Recognition of a DUF4404 domain-containing protein by an antibody Fv

The target, a DUF4404 domain-containing protein from Pirellulaceae, has the sequence: MEDKLSELRQTLQELQKELRDVDQLDDETRGRLEGVMESINDALHREDTAALAHPSLRETLEERSSHLEDTSYPSLTRVLNNLADILGNSGL

The starting antibody Fv is: VH: QVQLVQSGAEVKKPGASVKVSCKAFGYIFTRDYIHWVRQAPGQGLEWVGWINLNNGRTNYAQKFQGRVTMTRDTSISTAYMELSRLRSDDTAVYYCARKRGQKTAFDIWGQGTMVTVSS VL: DIQMTQSPSSVSASVGDRVTIACRASESINIELNWYQQRPGKAPQLLIYAADKLQSGVPSRFSGSGSGTDFTLTINSLQPEDFATYYCQQFLLGYSTFGGGTKLEIK

Co-folded model of the target and the binder:
């Protein structure tokens, strides 16, 4: 549990960095990823691990990663897939 | 030119509420966050929280949870911070500041609003 | 919450001097550290973001360095307009805290 939360925090920091550095991301993708990141950050800060299990978080990450597939955003796509994998593990 | 303009100074009694406004000029309002930061006389800066101007989501420092409410009205490019159950140690200058999208720094600041809480 | 410890709390210096201000985070914040200048009676102004990047319009005599927990602001060849209070700020994962400030005074 604690190892997975630490991995989640580290991967969210990578997402924050990727979103800071990306110039030309479409508005829908940006808004949806901001929303997911804000939801995960809030759940981590409140220590609400049940909120992290909500399927909409993982589903949004997977759908946006798929949307970005074969684009110029390989680092962002990798971070989204990693987040989705972490959230999909039952150990959260 | 891009600027944030805040409402004027307020004098309140303990137990009251105050609502400070922050109006944006010269840019697209909804892509940004507005952060609120306060500074008691002679003291340092203290982060209060933020509002995402696109979706209205808020996030507050734990110290202010339950006493602060941040809102926005995108039709007039204005953000608001309301602080309730005021105490004398809430006396401070309250600043609004812009954070652009997923940048992490506050690049434009309002002029500040002095809120004085005295019995 | 991440605590930000700034030192010194005040420093006296002369025009032309070099000044170094330190900021320490209670846990790693990677490079998500910003520096602000606040002149008396004015709102803060951004100097440095992402630890070492100068905001547009900031003179090159200002520089930032560090990562992880230890960060430094350096002002080379102080000018009269540099006498102000300086704050570090972390912003990590939706939450921010400021250092306690460093007041830079003319000697």
């Amino acid at each position: 549990m604690e190892d997975k939360l630490s991995e989640l925090r580290q991967t969210l920091q990578e997402l924050q960095k990727e979103l800071r550095d990306v110039d030309q991301l479409d508005d829908e993708t940006r808004g949806r990823l901001e929303g997911v990141m804000e939801s995960i950050n809030d759940a981590l800060h409140r220590e609400d691990t049940a909120a992290l299990a909500h399927p909409s978080l993982r589903e949004t990450l997977e759908e946006r990663s798929s949307h970005l597939e074969d684009t110029s955003y390989p680092s962002l796509t990798r971070v989204l897939n990693n987040l989705a994998d972490i959230l999909g593990n039952s150990g959260l | 030119q891009v600027q944030l303009v805040q409402s004027g100074a307020e004098v309140k009694k303990p137990g009251a509420s105050v609502k400070v406004s922050c109006k944006a000029f010269g840019y697209i309002f909804t892509r940004d966050y507005i952060h609120w930061v306060r500074q008691a006389p002679g003291q340092g800066l203290e982060w209060v929280g933020w509002i995402n101007l696109n979706n209205g989501r808020t996030n507050y420092a734990q110290k202010f949870q339950g006493r602060v409410t941040m809102t926005r009205d995108t039709s007039i490019s204005t953000a608001y911070m309301e602080l309730s159950r005021l105490r004398s140690d809430d006396t401070a200058v309250y600043y609004c500041a812009r954070k652009r999208g997923q940048k992490t720094a506050f690049d434009i600041w309002g002029q500040g609003t002095m809120v004085t809480v005295s019995s | 919450d991440i605590q930000m410890t700034q030192s010194p709390s005040s420093v006296s210096a002369s025009v032309g001097d070099r000044v170094t201000i330190a900021c320490r985070a209670s846990e790693s914040i990677n490079i998500e550290l910003n520096w602000y200048q606040q002149r008396p009676g004015k709102a803060p102004q951004l100097l440095i973001y992402a630890a070492d990047k100068l905001q547009s319009g900031v003179p090159s005599r200002f520089s930032g360095s560090g990562s992880g927990t230890d960060f430094t602001l350096t002002i080379n060849s102080l000018q009269p307009e540099d006498f102000a209070t300086y704050y570090c700020q972390q912003f990590l994962l939706g939450y921010s805290t400021f250092g306690g400030g460093t007041k830079l005074e003319i000697k």

Binder residues carry the prefix VH or VL, and unprefixed residues belong to the target. Numbering runs sequentially along each chain and follows no antibody scheme.

The site is largely helical. Its acidic residues D27, E34 and E38 face VH, with several side chains converging on E38. VL meets L12, Q13, N41 and H45 through CDR-L3, and both chains reach Q16 and R20.

Nothing here is measured in the laboratory: structures are predicted, and each effect is judged from the computed interface. Every trial mutates the best design so far, the incumbent, and is compared with it.

In the first trial, VL Y95L is a large step backward in predicted binding. The CDR-L3 tyrosine lies against H45 and hydrogen-bonds to it, whereas the leucine variant cannot be placed on the target with confidence. Leucine has neither ring nor hydroxyl, and either loss could be responsible.

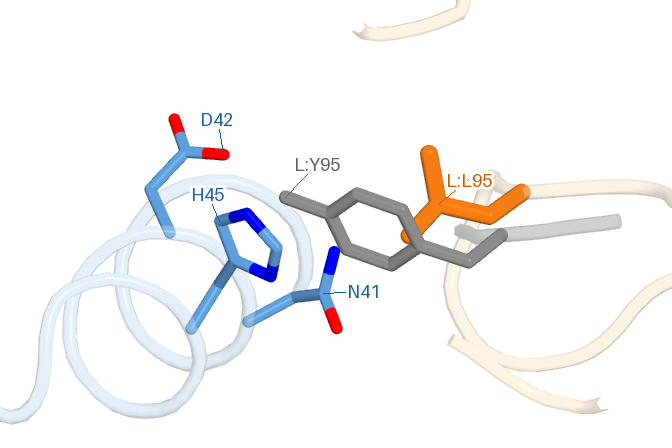
VL Y95L, with the old side chain in gray, the new one in orange and target residues N41, D42 and H45 in blue. In every panel, a dashed line is a polar contact in that particular model; the text follows the consensus of the predictions, so the two can differ.

Variant VL L93H behaves as a severely compromised binder in the prediction. This CDR-L3 leucine rests against L12, Q13 and N41, while its backbone hydrogen-bonds to Q16 and N41. No reliable complex emerges with histidine, whose polar ring may suit the surface around L12 poorly.

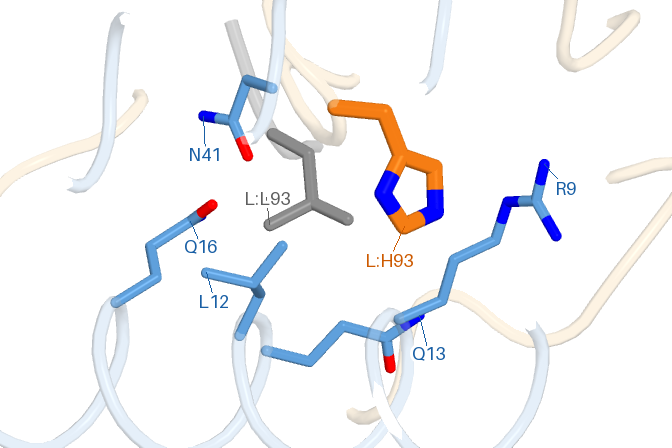
VL L93H laid onto the earlier design's pose, near R9, L12, Q13, Q16 and N41.

Our model suggests that VH Q102D greatly hinders recognition of the target. The glutamine, in CDR-H3, touches L19 and E34 and hydrogen-bonds to the latter. The variant's binding mode is uncertain, but a shorter, negatively charged side chain would be an unlikely partner for E34.

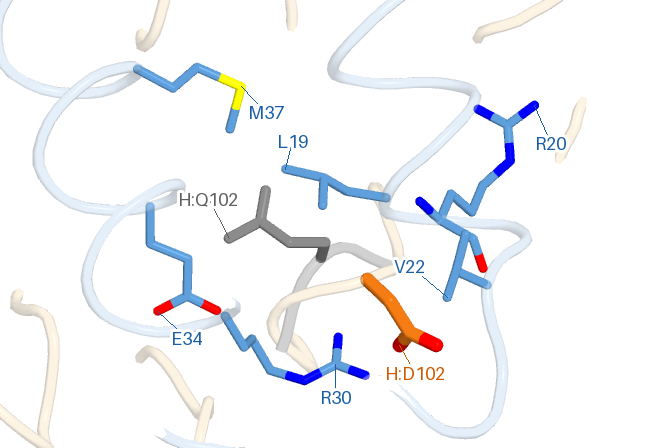
VH Q102D laid onto the earlier design's pose, near L19, R20, R30 and E34.

With VH R57K, the design is expected to rank far below the incumbent as a binder. The CDR-H2 arginine lies along E38 and forms a salt bridge with it. Lysine keeps the charge yet yields no dependable pose, which suggests a need for the reach or hydrogen-bonding geometry of the guanidinium group.

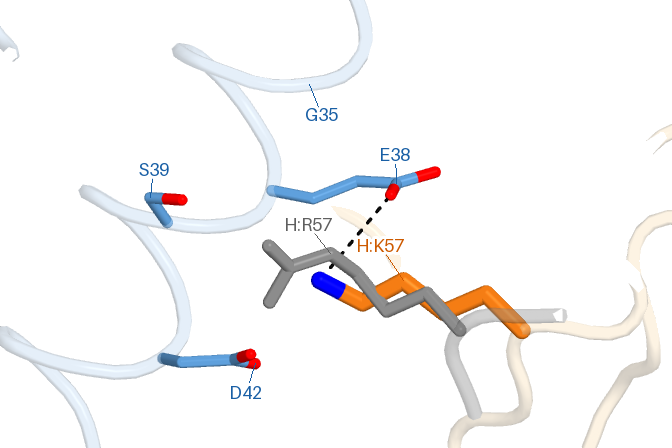
VH R57K beside G35, E38, S39 and D42.

In terms of predicted binding, VH R31Q with VL L93N is a major setback. The pair removes the charge that links CDR-H1 to D27 and puts a polar amide where leucine meets L12. The resulting complex is too uncertain to read, and the damage cannot be divided between the mutations.

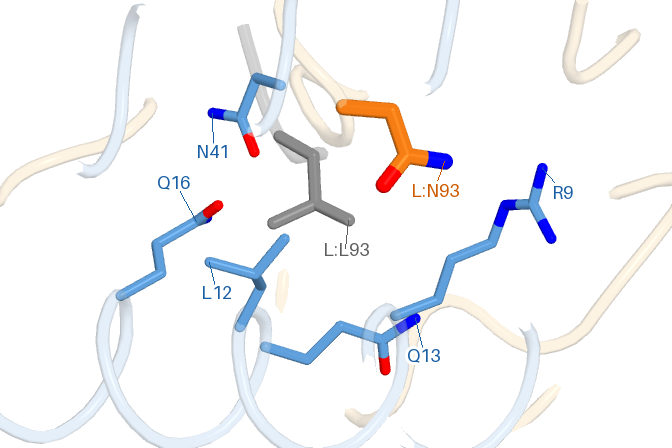
VL L93N laid onto the earlier design's pose, near L12, Q13, Q16 and N41.

Variant VH W50N is modelled as a weaker binder. The CDR-H2 tryptophan presses against E38, while asparagine makes no lasting contact with the target. VL L93 gains packing against M37, but this apparently does not repay the loss of the broad indole surface.

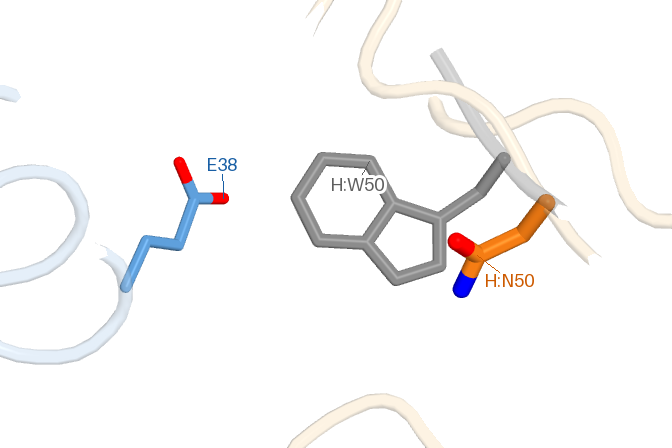
VH W50N beside E38.

The model suggests that VH Y33F with VL L93Y strongly impairs recognition. The first mutation deletes the CDR-H1 hydroxyl that bonds to E38, and the second puts a bulky ring in place of the leucine beside L12 and Q13. No trustworthy pose results, and either change could be the cause.

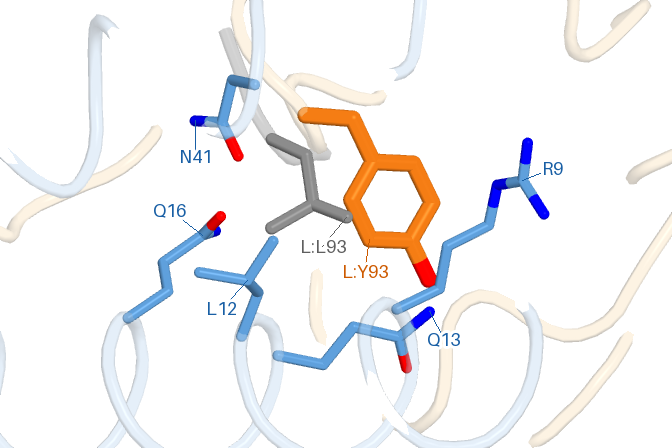
VL L93Y laid onto the earlier design's pose, near L12, Q13, Q16 and N41.

With VH Q102L and VL F91L, predicted binding falls far below the incumbent's. Leucine cannot reproduce the glutamine's side-chain hydrogen bond to E34. VL F91 bonds to Q16 through its backbone, so its ring may matter indirectly, by supporting CDR-L3. The variant has no well-defined placement, and the two effects remain entangled.

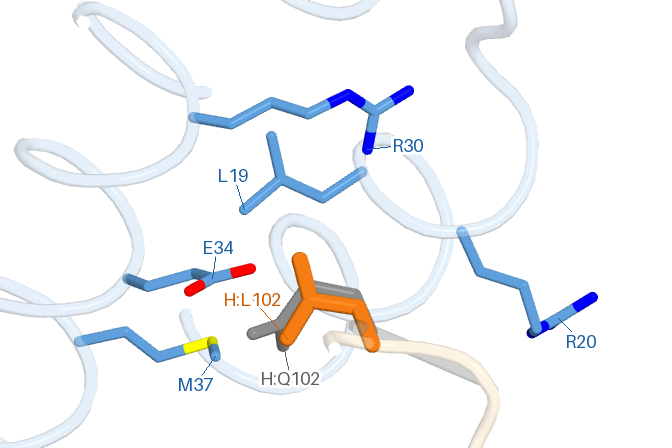
VH Q102L beside L19, R20, R30, E34 and M37.

For computed binding, VL L92Y is a long step backward. This CDR-L3 leucine sits against Q13, and tyrosine may be too large for the space, although there is no reliable structure to confirm it. The starting design remains the incumbent.

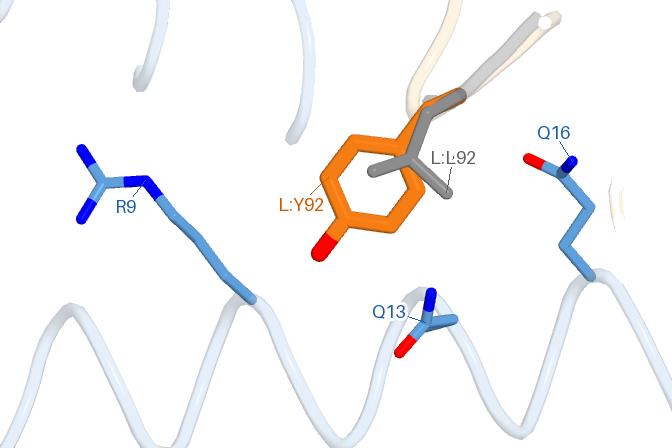
VL L92Y beside R9, Q13 and Q16.

Variant VL G94F behaves as an improved binder in the model. Glycine only grazes N41, whereas phenylalanine extends from CDR-L3 across M37, E38 and N41. VH Y33 also gains packing against E34, and VH N52 against E38. The newly covered surface seems to outweigh the loss of hydrogen bonds from VH Q102 to E34 and VL F91 to Q16, and of VL L93 packing against N41. The mutation is carried forward.

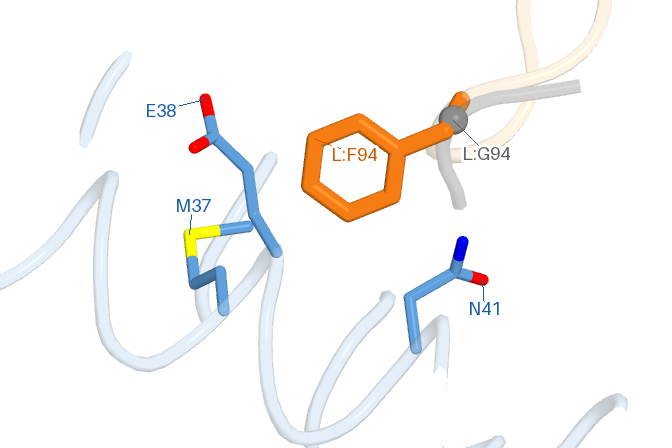
VL G94F beside M37, E38 and N41.

Our model suggests that VL F94H hinders recognition. Histidine still lies against E38 and N41 and adds hydrogen bonds to N41 and the M37 backbone, but it gives up the packing against M37. Elsewhere, VH Y33 and VH Q102 stop packing against E34, though other contacts form. A nonpolar ring face over the methionine appears to be worth more than the added hydrogen bonds, and phenylalanine stays.

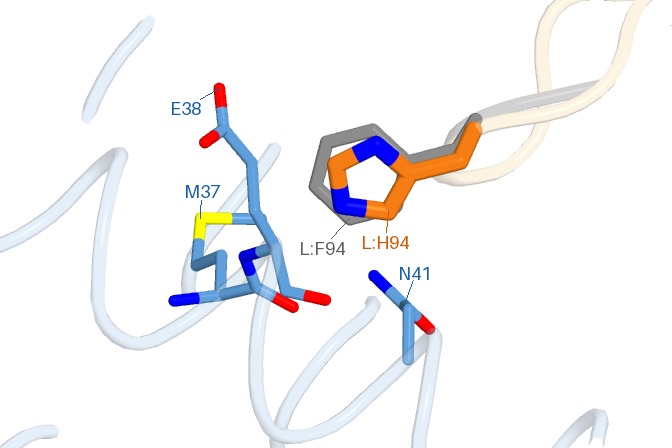
VL F94H beside M37, E38 and N41.

With VH G101F and VL I31D, the binder is predicted to rank above the incumbent. In CDR-H3, a glycine that hardly reaches E34 becomes a ring contacting L19, R30, L33, E34 and M37. In CDR-L1, an isoleucine at the fringe of K17 and R20 becomes an aspartate that forms salt bridges with both. VH N52 and VH N54 also gain hydrogen bonds to E34, while some earlier packing against D27 and E34 is lost. Filling space and pairing charges are both plausible gains, but the trial does not separate them. Both mutations enter the incumbent.

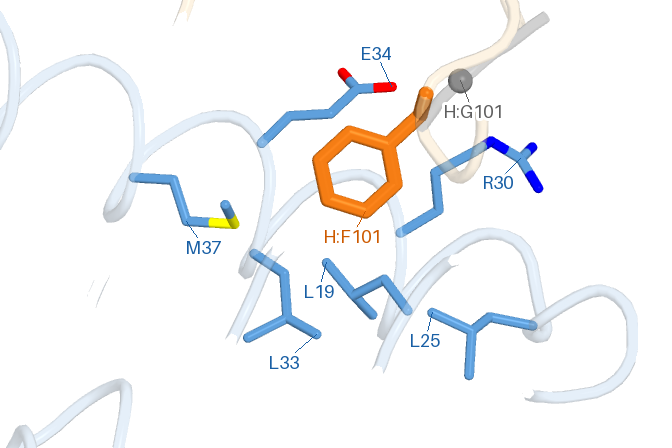
VH G101F among L19, L25, R30, L33, E34 and M37.

In terms of modelled binding, VH R31N with VL L92G is a large loss. Asparagine gives up the salt bridge to D27 and the packing against R30, retaining only a faint touch on D27. Glycine abandons Q13, merely brushes Q16 and may loosen CDR-L3. Removing a positive charge near R30 evidently does not rescue the pair, and neither mutation can be blamed alone.

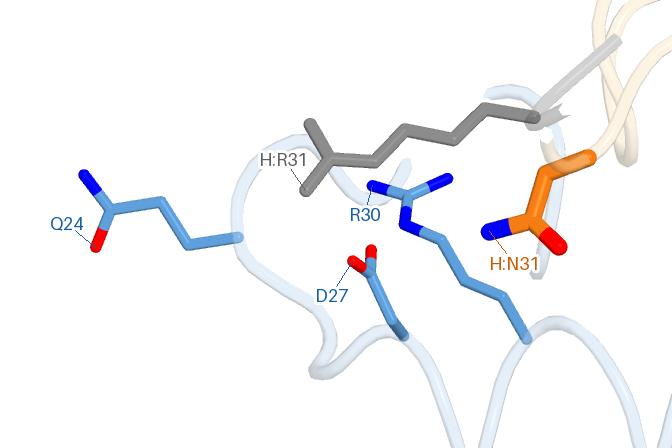
VH R31N beside Q24, D27 and R30.

Variant VH N55S is predicted to bind about as well as the incumbent. The CDR-H2 asparagine hydrogen-bonds to E38, which serine scarcely reaches. VH N52 packing against E38 and the VH N54 bond to E34 also disappear. These contacts seem dispensable, perhaps because both glutamates have other partners. Asparagine is retained.

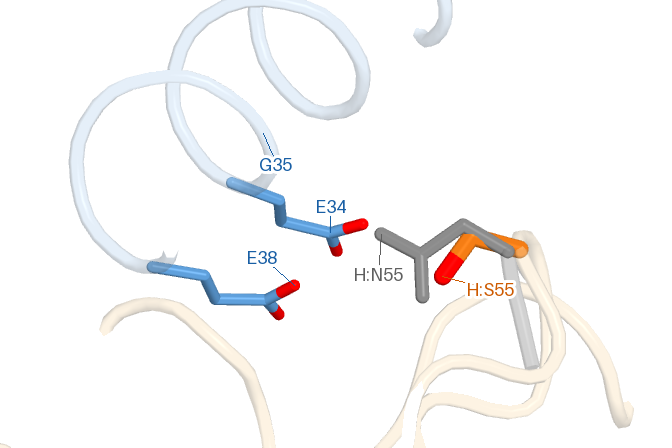
VH N55S beside E34, G35 and E38.

The model suggests that VL F94Y leaves recognition essentially unchanged. Tyrosine covers M37, E38 and N41 just as phenylalanine does, so the shared six-membered ring probably does the work and the hydroxyl is simply tolerated. The incumbent keeps phenylalanine.

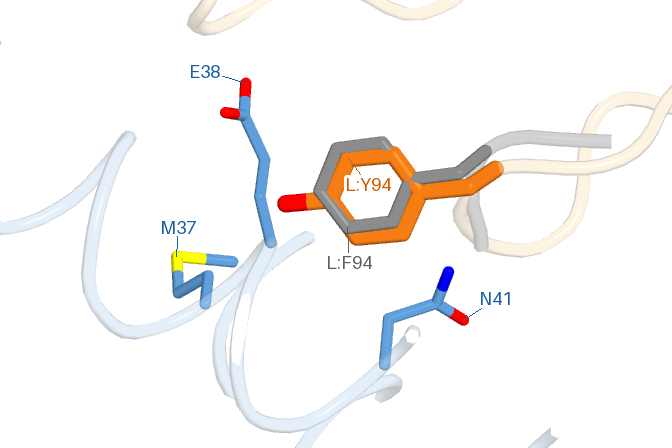
VL F94Y beside M37, E38 and N41.

With VH K99R, the design is expected to bind better than the incumbent. The CDR-H3 lysine has no consistent target contact, and arginine only just reaches E34. Around it, VH Y33 gains packing and a hydrogen bond with E34 as VH N52 and VH N54 lose their bonds to that residue, and VH R31 shifts its packing from R30 to D27. The arginine's own contact does not explain the gain, which may be indirect. The mutation is carried forward.

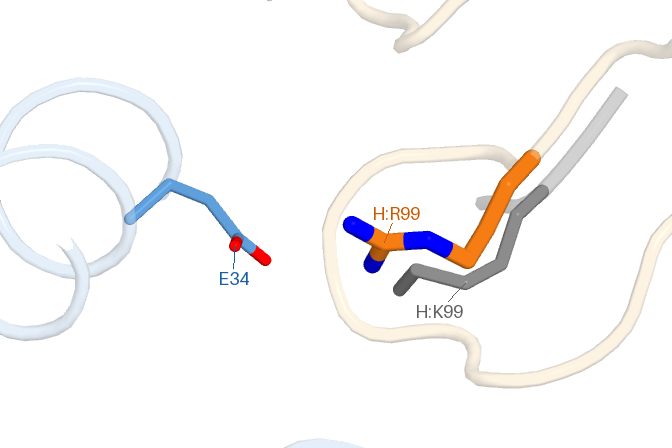
VH K99R beside E34.

In predicted binding, VL L93F is a large step down from the incumbent. Phenylalanine keeps the packing against L12 and Q13 and even reaches R9, but the backbone hydrogen bond to N41 is lost, as is that from VH F101 to R30. The larger ring may push the binder out of register. Together with the histidine result, this suggests that the position needs leucine's shape as well as its nonpolar character.

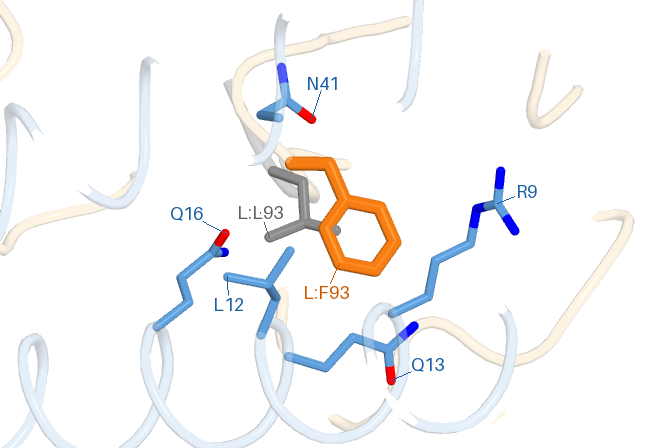
VL L93F beside R9, L12, Q13, Q16 and N41.

The variant carrying VH R31H and VH Q102K is computed to be a much poorer binder. In the incumbent, VH R31 pairs with D27, and VH Q102 hydrogen-bonds to R30 and the backbones of L19, D23 and L25, while its own backbone bonds to R20 and E34. Histidine is mostly uncharged, and lysine cannot both donate and accept hydrogen bonds as an amide does. Either could matter, but the model settles on no convincing complex.

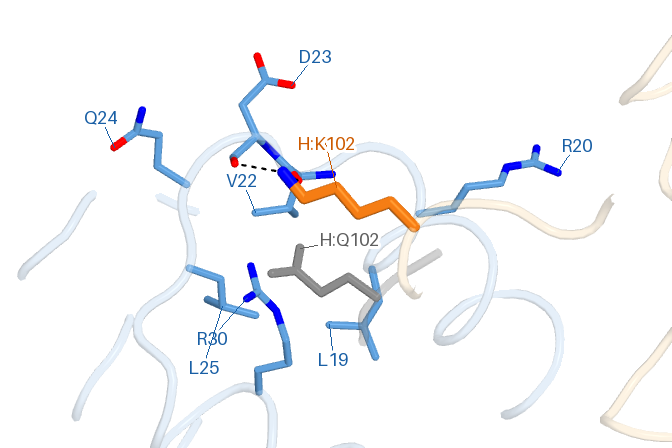
VH Q102K beside L19, R20, D23, L25 and R30.

The best design overall carries VH K99R, VH G101F, VL I31D and VL G94F, and is predicted to bind far better than the start, with a confidently modelled interface. Its sequence is: VH: QVQLVQSGAEVKKPGASVKVSCKAFGYIFTRDYIHWVRQAPGQGLEWVGWINLNNGRTNYAQKFQGRVTMTRDTSISTAYMELSRLRSDDTAVYYCARRRFQKTAFDIWGQGTMVTVSS VL: DIQMTQSPSSVSASVGDRVTIACRASESINDELNWYQQRPGKAPQLLIYAADKLQSGVPSRFSGSGSGTDFTLTINSLQPEDFATYYCQQFLLFYSTFGGGTKLEIK

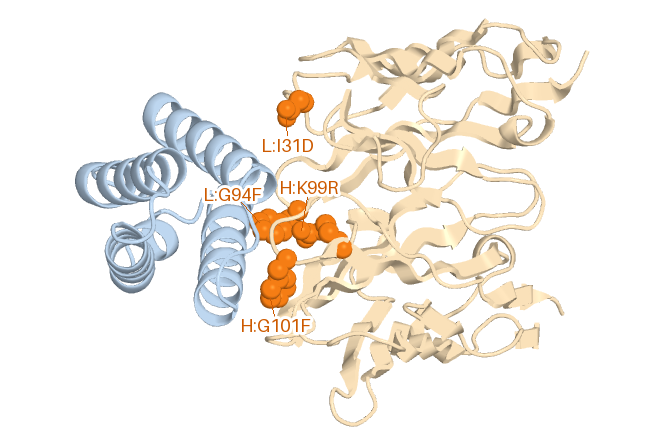
The final complex, with the target in pale blue, the binder in pale orange and the side chains that differ from the start as orange spheres.

The predictions favor a binder that covers this target's helical surface with rings and answers its charges. VL position 94 wants phenylalanine or tyrosine over M37, E38 and N41, with glycine and histidine both inferior. VH F101, finally lying against R30, G31 and E34, and VL D31, facing K17 and R20, are favored as a pair. Around E34 and E38, the model prefers tryptophan at VH 50 and arginine over lysine at VH 57 and VH 99, while VH 55 tolerates serine. VH R31 and VH Y33 are reasonable to keep, though neither is tested alone.

The predictions also favor keeping glutamine at VH 102 to bond with the target's backbone, leucines at VL 92 and VL 93 against the helix bearing L12 and Q13, and tyrosine at VL 95, even though its H45 contact is not evident in the final complex. They argue against rings in place of those leucines, against an acid at VH 102, and against assuming that a replacement with the same charge or more hydrogen bonds will serve as well.